Mutations in a minibinder against a nuclear transport factor 2 family protein

A leucine on a surface helix offered a hydrophobic foothold among the polar and charged side chains of the binding site. It belonged to the target, a nuclear transport factor 2 family protein from Pseudomonadota. All structures and binding effects described here were computed, and none was measured in a laboratory.

Target sequence: MSDSEAQQRLIALTKQYFVKGDAGDPSVLEMFSDQVQVYFPKFGTRTGKAAVLNFVQGLLGNLQSLTHAVESYNYLVVGNTVVVEGTESGVMRDGTSWPVEGRSEGRFCNVFEFDGDLITRVFIYVDPDFTGADEARRYWV

Starting binder, 66 residues: SDLSDEEQEEVVEILIQMVRQQVDDEEDADEIIAAIRENAGESADALARLVFSLIKIVLRRNRRRR

Backbone model:
């Protein structure tokens, strides 16, 4: 497989991760290695499929929906690493939604590491303050 | 998959908690939890597929009742 084809495959796998996650498709778990590392703000960095499930449990407990417009994102590929940046949107179980200017604007950056077709690391960088609990720390108007 | 016995037990416990979190009807939740325990030897991937499938069936069933 050429380097260009390998990069295109990694981007396609990254899009599948978002599509499956948004759909609540449990086959997304099959995309991870047994030793996958997951980072999310407040959750921290944890390892393993149990960590992925724990992360998903936290999301399902608080989210009604999550949406990624995968065709609109900036994908940067170096070797087996994919960096994705874009805007996500969602609805909390209490009906609160994002993006909202000055609260959670939905801008995110994810860093994926692959071993072949399996995700060995997914680090998720997003403002997790979907409900605005941290408003007092807003320094700009 | 080659999860340790400890990791496998953790996966089972997390899936049970996810059922309790998403399924309000106690009888429906108990039904799915029983299925998890009956299949506790299956891989994490297989258990996750089973659990989410059963949750969808139960939620669809409850929507019809309401």
């Amino acid at each position: 497989m050429s380097d260009s084809e390998a990069q295109q495959r990694l981007i396609a796998l990254t899009k599948q991760y978002f599509v499956k996650g948004d759909a609540g498709d449990p086959s997304v778990l099959e995309m991870f290695s047994d030793q996958v590392q997951v980072y999310f703000p407040k959750f921290g960095t944890r390892t393993g499929k149990a960590a992925v499930l724990n992360f998903v449990q936290g999301l399902l407990g608080n989210l009604q929906s999550l949406t990624h417009a995968v065709e609109s994102y900036n994908y940067l590929v170096v070797g087996n690493t994919v960096v994705v940046e874009g805007t996500e949107s969602g609805v909390m179980r209490d009906g609160t939604s994002w993006p909202v200017e000055g609260r959670s604007e939905g801008r995110f950056c994810n860093v994926f590491e692959f071993d072949g077709d399996l995700i060995t690391r997914v680090f998720i960088y997003v403002d997790p303050d979907f409900t605005g609990a941290d408003e007092a720390r807003r320094y700009w108007v | 998959s080659d999860l340790s016995d400890e990791e496998q037990e953790e996966v089972v416990e997390i899936l049970i908690q996810m059922v309790r979190q998403q399924v309000d009807d106690e009888e429906d939740a108990d039904e799915i939890i029983a299925a998890i325990r009956e299949n506790a030897g299956e891989s994490a991937d297989a258990l996750a597929r089973l659990v989410f499938s059963l949750i969808k069936i139960v939620l669809r069933r409850n929507r019809r009742r309401r």

That leucine was target Leu53. The binder's first helix met it with Val11, Ile14 and Leu15, and continued toward target Gln57. On the binder's third helix, Asp45 and Arg49 formed salt bridges with target Lys49 and Glu30 respectively, while Phe52 rested on target Pro26. Each variant was made from the best design so far, called the baseline.

Valine in place of Ile14 made the binder bind better in the prediction. On the first helix, isoleucine had touched target Ala50, Leu53, Asn54 and Gln57, whereas valine kept only Leu53 and Asn54. Binder Glu10 also eased off target Ala50, and binder Val11 off target Leu53. Lost contacts did not explain a gain, though a smaller side chain may have fitted more comfortably. This variant became the baseline.

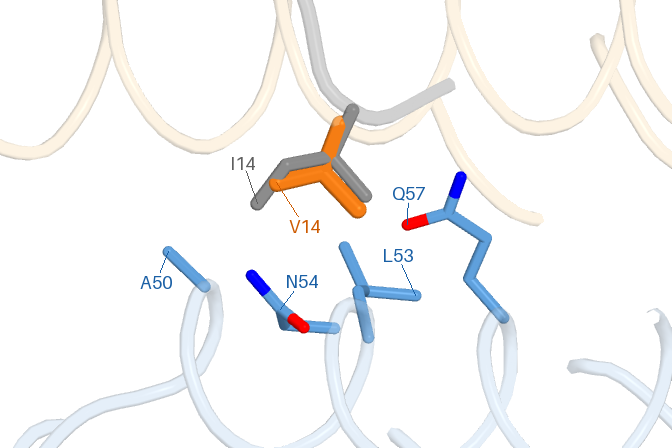
Valine (orange) in place of binder Ile14 (gray), with target Ala50, Leu53, Asn54 and Gln57 in blue. These views use one predicted model apiece and draw its polar contacts as dashes; the discussion ignores those that don't recur across predictions.

With serine in place of Leu3, threonine in place of Met18 and histidine in place of Gln21, predicted binding deteriorated. Ser3 lost the opening loop's packing against target Asp34, and Thr18 only grazed target Gln57. His21 hydrogen-bonded to Gln57, but gave up the bond to its backbone and the packing against it and target Gly61. Any of these losses could have mattered, and the baseline stood.

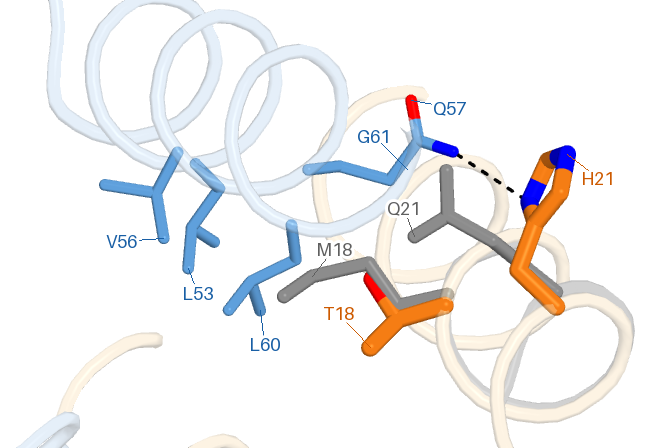
Histidine in place of Gln21 and threonine in place of Met18, near target Leu53, Gln57 and Gly61.

Isoleucine in place of Glu10, serine in place of Gln17 and lysine in place of Ala48 greatly diminished computed binding. The original residues had made only glancing contacts: Glu10 with target Ala50, Gln17 with target Gln57, and Ala48 with target Pro26 and Leu29. The variant could not be placed reliably and was dropped. A long, charged lysine may have crowded that nonpolar patch, but it was not tested alone.

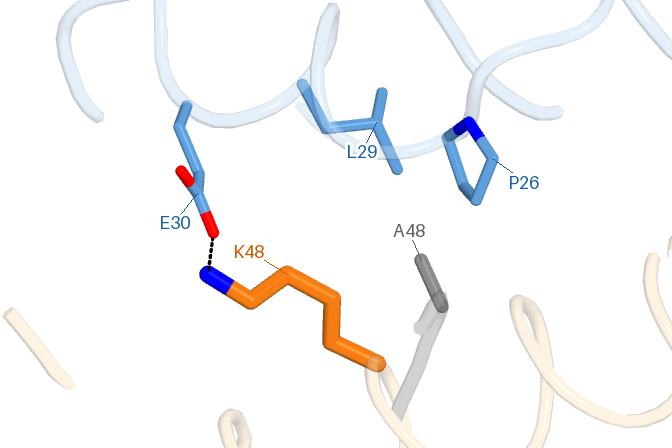
Lysine in place of Ala48, beside target Pro26, Leu29 and Glu30.

In the variant with serine in place of Glu7, glycine in place of Leu15 and valine in place of Ala44, the modelled interaction was severely weakened. Val44 still leaned on target Lys49, but Ser7 lost a faint touch on target Gln35 and Gly15 lost target Leu53. The binder shifted, bringing its Asp45 near the like charge of target Asp34. Glycine, which removes packing and tends to destabilize helices, was a plausible contributor. None of the mutations was kept.

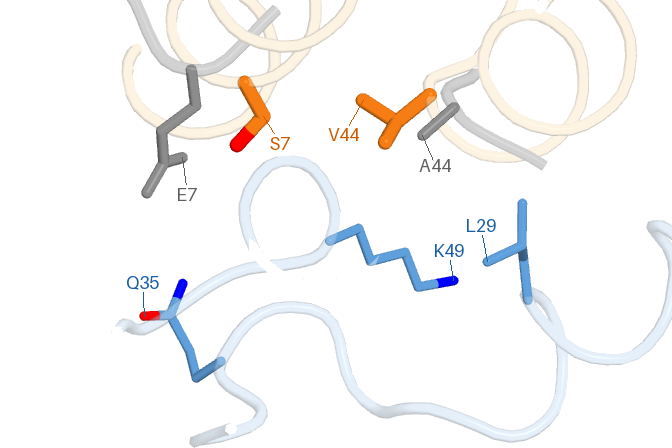
Valine in place of Ala44 and serine in place of Glu7, with target Leu29, Gln35 and Lys49.

Glutamine in place of Asp45 was predicted to reduce binding sharply. The aspartate had lain against target Glu30 while pairing with target Lys49, and the variant had no dependable bound arrangement. Glutamine both removed the charge and lengthened the side chain, so this result could not separate the two effects. Asp45 stayed.

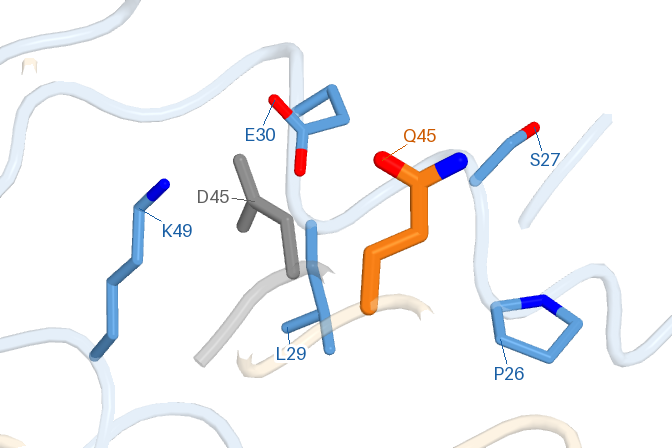
Glutamine in place of Asp45, with target Leu29, Glu30 and Lys49.

Aspartate in place of Glu7, phenylalanine in place of Leu15 and arginine in place of Gln21 greatly loosened the binder's predicted grip. Asp7 brushed target Ala50 instead of Gln35, and Phe15 still met target Leu53. Arg21 kept the hydrogen bond to the backbone of target Gln57 but no longer packed against that residue. These modest changes did not explain so large a loss, and the variant was set aside.

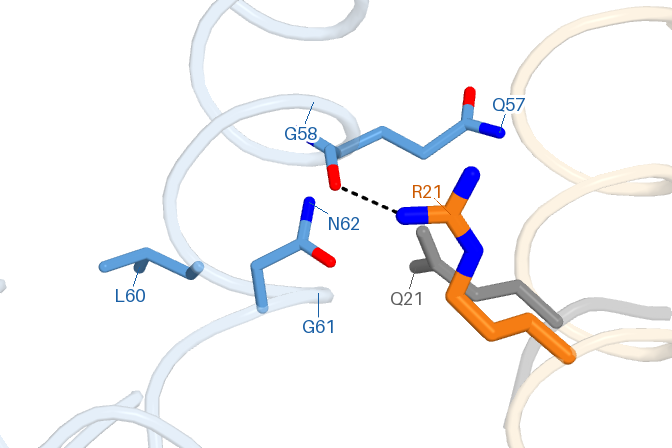
Arginine in place of Gln21, near target Gln57, Leu60 and Gly61.

Isoleucine in place of Met18 gave a binder expected to bind better. Methionine had rested on target Gln57, and isoleucine reached target Leu53 as well. Elsewhere, binder Val11 gained contact with target Lys49, and binder Gln22 with target Leu60. The branched, less flexible side chain may have seated the first helix more snugly. The mutation joined Val14 in the baseline.

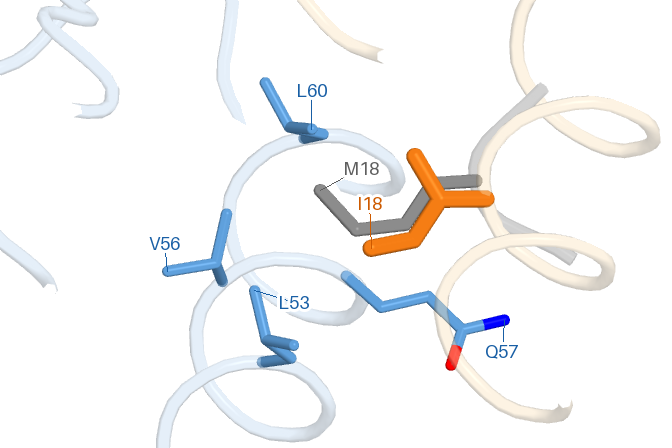
Isoleucine in place of Met18, with target Leu53, Val56, Gln57 and Leu60.

With asparagine in place of Gln17, valine in place of Ile32 and lysine in place of Arg49, computed binding improved. Position 17 remained marginal, and position 32, on the second helix, had no lasting target contact before or after. The binder's new Lys49 kept the salt bridge to target Glu30 and added packing against target Pro26. That was the most visible gain, although no mutation could be credited alone. All three were carried forward.

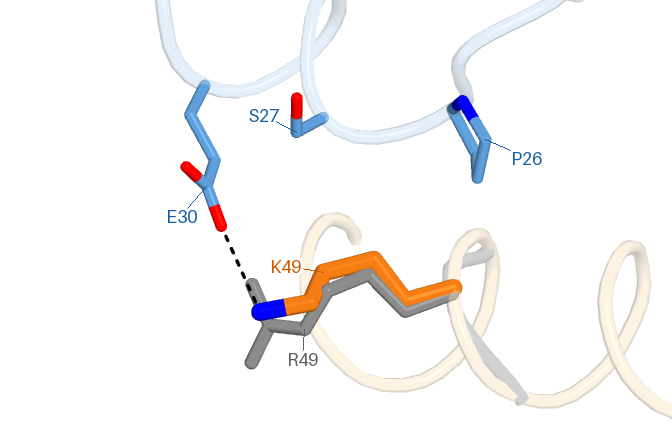
Lysine in place of binder Arg49, with target Pro26, Ser27 and Glu30.

Glycine in place of Asp2, alanine in place of Glu27 and asparagine in place of Asp45 left predicted binding largely unaffected. Gly2 shed both a backbone hydrogen bond to target Asp34 and a like charge near it, while position 27 lay away from the interface. Asn45 replaced the salt bridge to target Lys49 with a hydrogen bond. The effects may have been small or may have cancelled, and the baseline was retained.

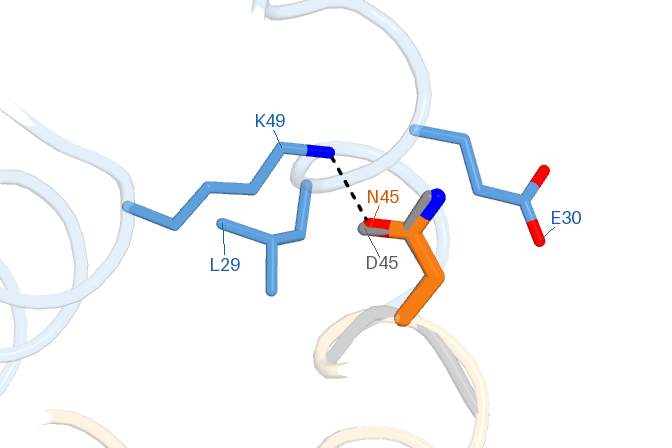
Asparagine in place of Asp45, beside target Leu29, Glu30 and Lys49.

In the variant with tryptophan in place of Leu15, the computed interaction was much weakened. Tryptophan still lay against target Leu53, but binder Val11 lost target Lys49, and binder Phe52 exchanged target Leu60 for Gly24. The bulky ring probably disturbed how both helices sat, which would also fit the earlier variant containing Phe15. Leucine was kept.

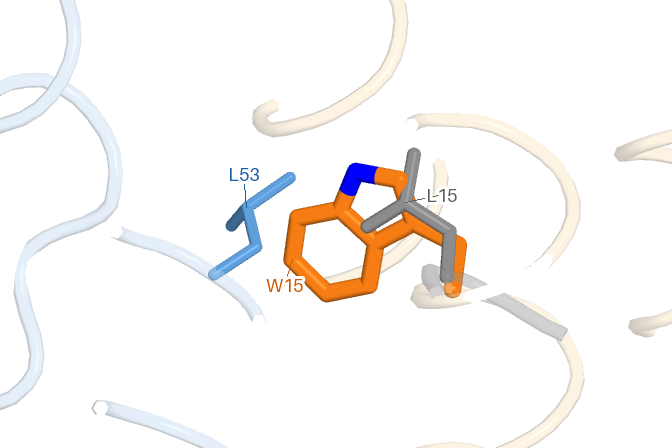
Tryptophan in place of Leu15, next to target Leu53.

Glycine in place of Asp2, now alone, was predicted to do little to binding. This time the backbone hydrogen bond to target Asp34 survived, as a bond that needs no side chain can. Removing the neighbouring negative charge brought no clear benefit, suggesting that repulsion at this loop was mild. The mutation was not adopted.

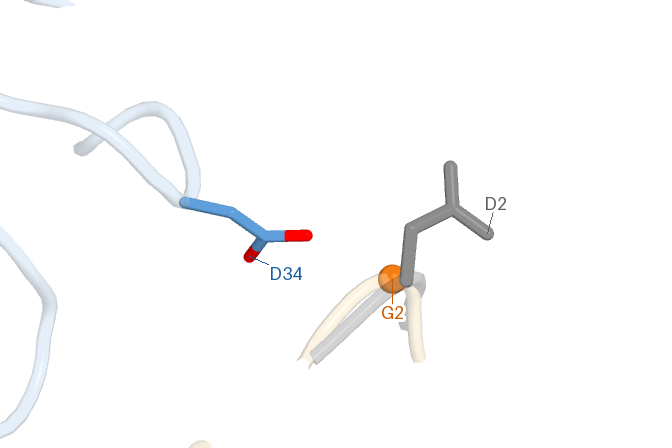
Glycine in place of Asp2, next to target Asp34.

Phenylalanine in place of Leu3, methionine in place of Glu10 and arginine in place of Gln22 loosened the modelled grip drastically. Leu3 had nestled against target Asp34, Glu10 had skimmed target Ala50, and Gln22 had lain on target Leu60. No trustworthy complex emerged, so the damage could not be traced to a particular contact. The variant was discarded.

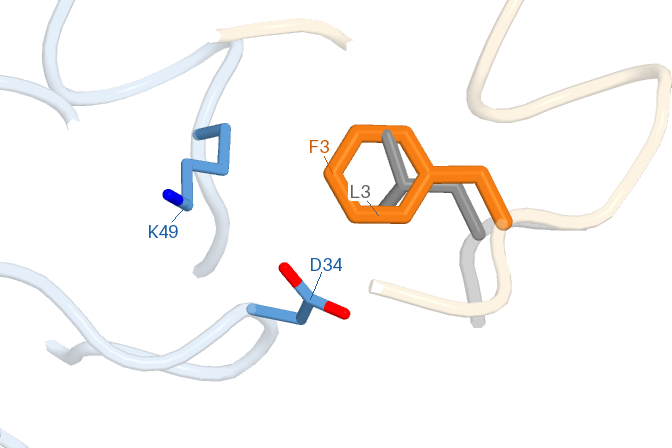
Phenylalanine in place of Leu3, overlaid on the baseline's pose, with target Asp34 and Lys49.

With alanine in place of Arg64, the binder was expected to bind much as before. Neither residue made sustained contact with the target from the far end of the third helix, which probably explained the indifference. The baseline kept its arginine.

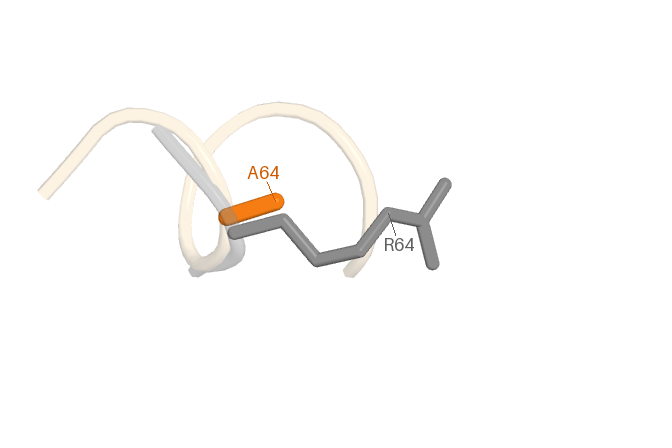
Alanine in place of Arg64, with no target residue near enough to be drawn.

With asparagine in place of Asp45 as the only mutation, predicted binding persisted about unchanged. Asparagine stayed against target Glu30 and hydrogen-bonded to target Lys49, though binder Gln22 lost target Leu60. The equally neutral but longer glutamine had fared far worse on an earlier baseline, so length appeared to matter more here than charge. Asp45 remained.

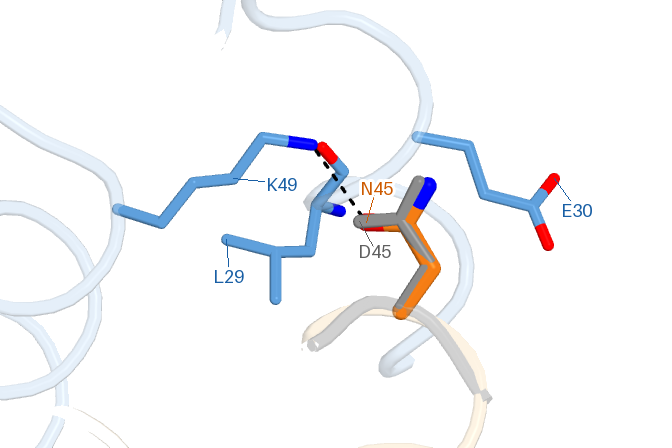
Asparagine in place of Asp45, with target Leu29, Glu30 and Lys49.

Lysine in place of Glu10 left computed binding essentially unaffected. Either side chain merely brushed target Ala50, so the charge reversal probably had little to act on. Binder Lys49 added packing against target Glu30, while binder Asp2, Glu7 and Val11 lost their respective links to the target: hydrogen bonds to Asp34 and Gln35, and packing against Lys49. The mutation was not carried forward.

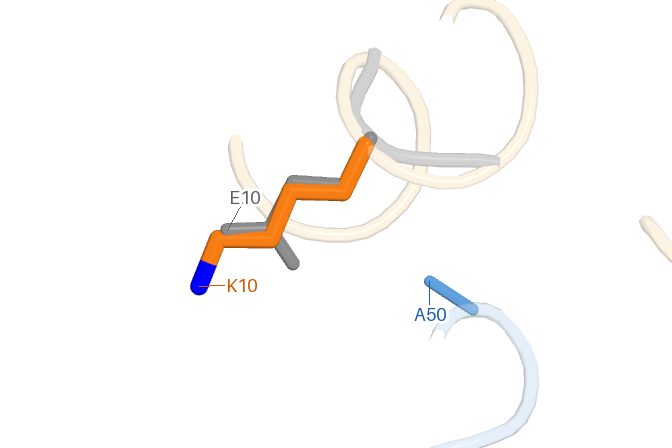
Lysine in place of Glu10, near target Ala50.

In the variant with valine in place of Leu3, the modelled interaction was roughly preserved. The smaller side chain still reached target Asp34. The same links from binder Asp2, Glu7 and Val11 disappeared as in the preceding variant, again at no clear cost, which suggested that they contributed little. The baseline did not change.

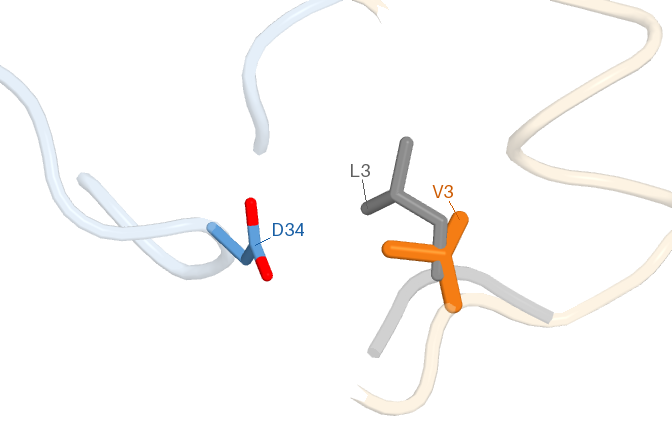
Valine in place of Leu3, beside target Asp34.

Leucine in place of Val14 was predicted to reduce binding. It added target Ala50 to valine's contacts with Leu53 and Asn54. Binder Glu7 moved from target Gln35 to the backbone of target Lys49 and Ala50, while binder Val11 lost target Lys49 and binder Gln22 lost target Leu60. Leucine and isoleucine had now both reached Ala50 and both trailed valine, suggesting that extra bulk here unsettled the helix. Valine stayed.

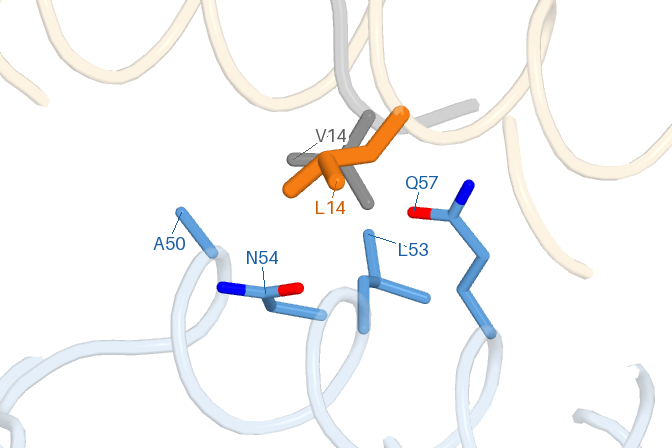
Leucine in place of Val14, with target Ala50, Leu53, Asn54 and Gln57.

Histidine in place of Gln22 greatly loosened the predicted grip. Histidine still touched target Leu60, while binder Asp2 lost its backbone hydrogen bond to target Asp34 and binder Val11 left target Lys49. Those losses had been tolerated in other variants, so the contacts did not account for this result. Glutamine was retained.

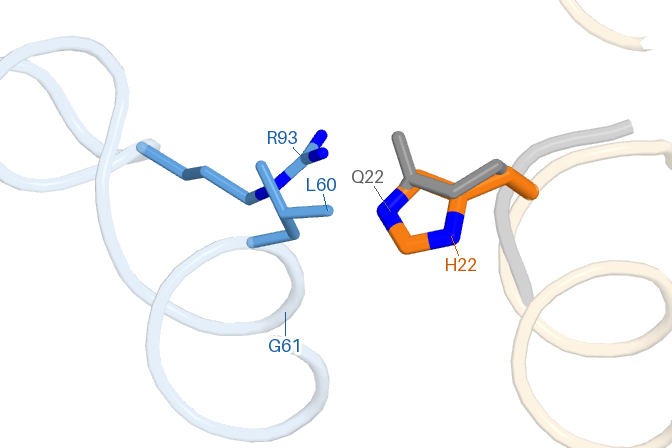
Histidine in place of Gln22, with target Leu60, Gly61 and Arg93.

Arginine in place of Leu15 made the binder bind far worse in the prediction. Leucine had made a hydrophobic contact with target Leu53, and with arginine no convincing binding position was found. The cost of burying a long, charged side chain against a nonpolar one was a likely reason. The mutation was rejected.

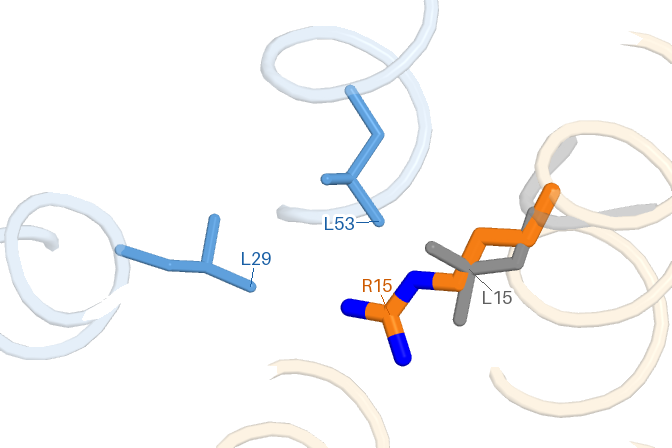
Arginine in place of Leu15, overlaid on the baseline's pose, with target Leu29 and Leu53.

The best design overall carried valine in place of Ile14, asparagine in place of Gln17, isoleucine in place of Met18, valine in place of Ile32 and lysine in place of Arg49. It was predicted to bind far better than the starting binder, and its interface was modelled with confidence.

Final binder: SDLSDEEQEEVVEVLINIVRQQVDDEEDADEVIAAIRENAGESADALAKLVFSLIKIVLRRNRRRR

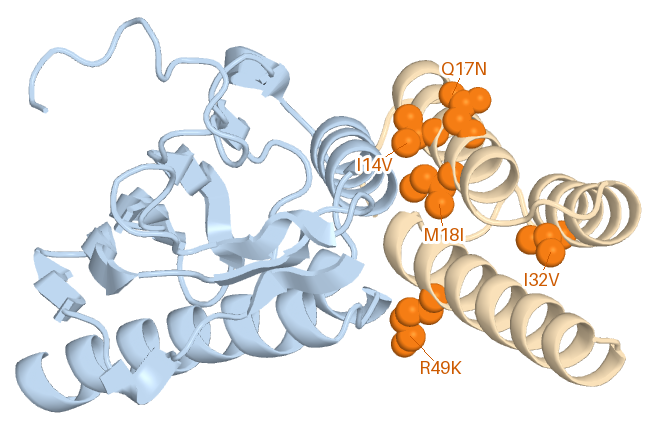
The whole final complex, with the target pale blue, the binder pale orange and the side chains that differ from the start as orange spheres.

The predictions favored compact aliphatic side chains on the binder's first helix, facing the target from Leu53 to Gln57: valine at 14, leucine at 15 and isoleucine at 18. Larger residues did worse at 14. Every variant that replaced Leu15 did far worse, although only tryptophan and arginine were tested alone. Further along, the favored design kept Gln21 bonded to the backbone of target Gln57 and Gln22 against target Leu60, though position 21 was changed only alongside others.

On the third helix, the predictions favored a short polar residue at 45, either aspartate or asparagine, facing target Lys49. Binder Lys49, which arrived with other mutations, paired with target Glu30 and lay against Pro26, while the unmutated binder Phe52 spanned target Pro26 and Leu60. Binder positions 2, 3, 10 and 64 tolerated the single mutations tried. For predicted binding, the things to avoid were extra bulk at 14, a large ring or positive charge at 15, histidine at 22 and glutamine at 45.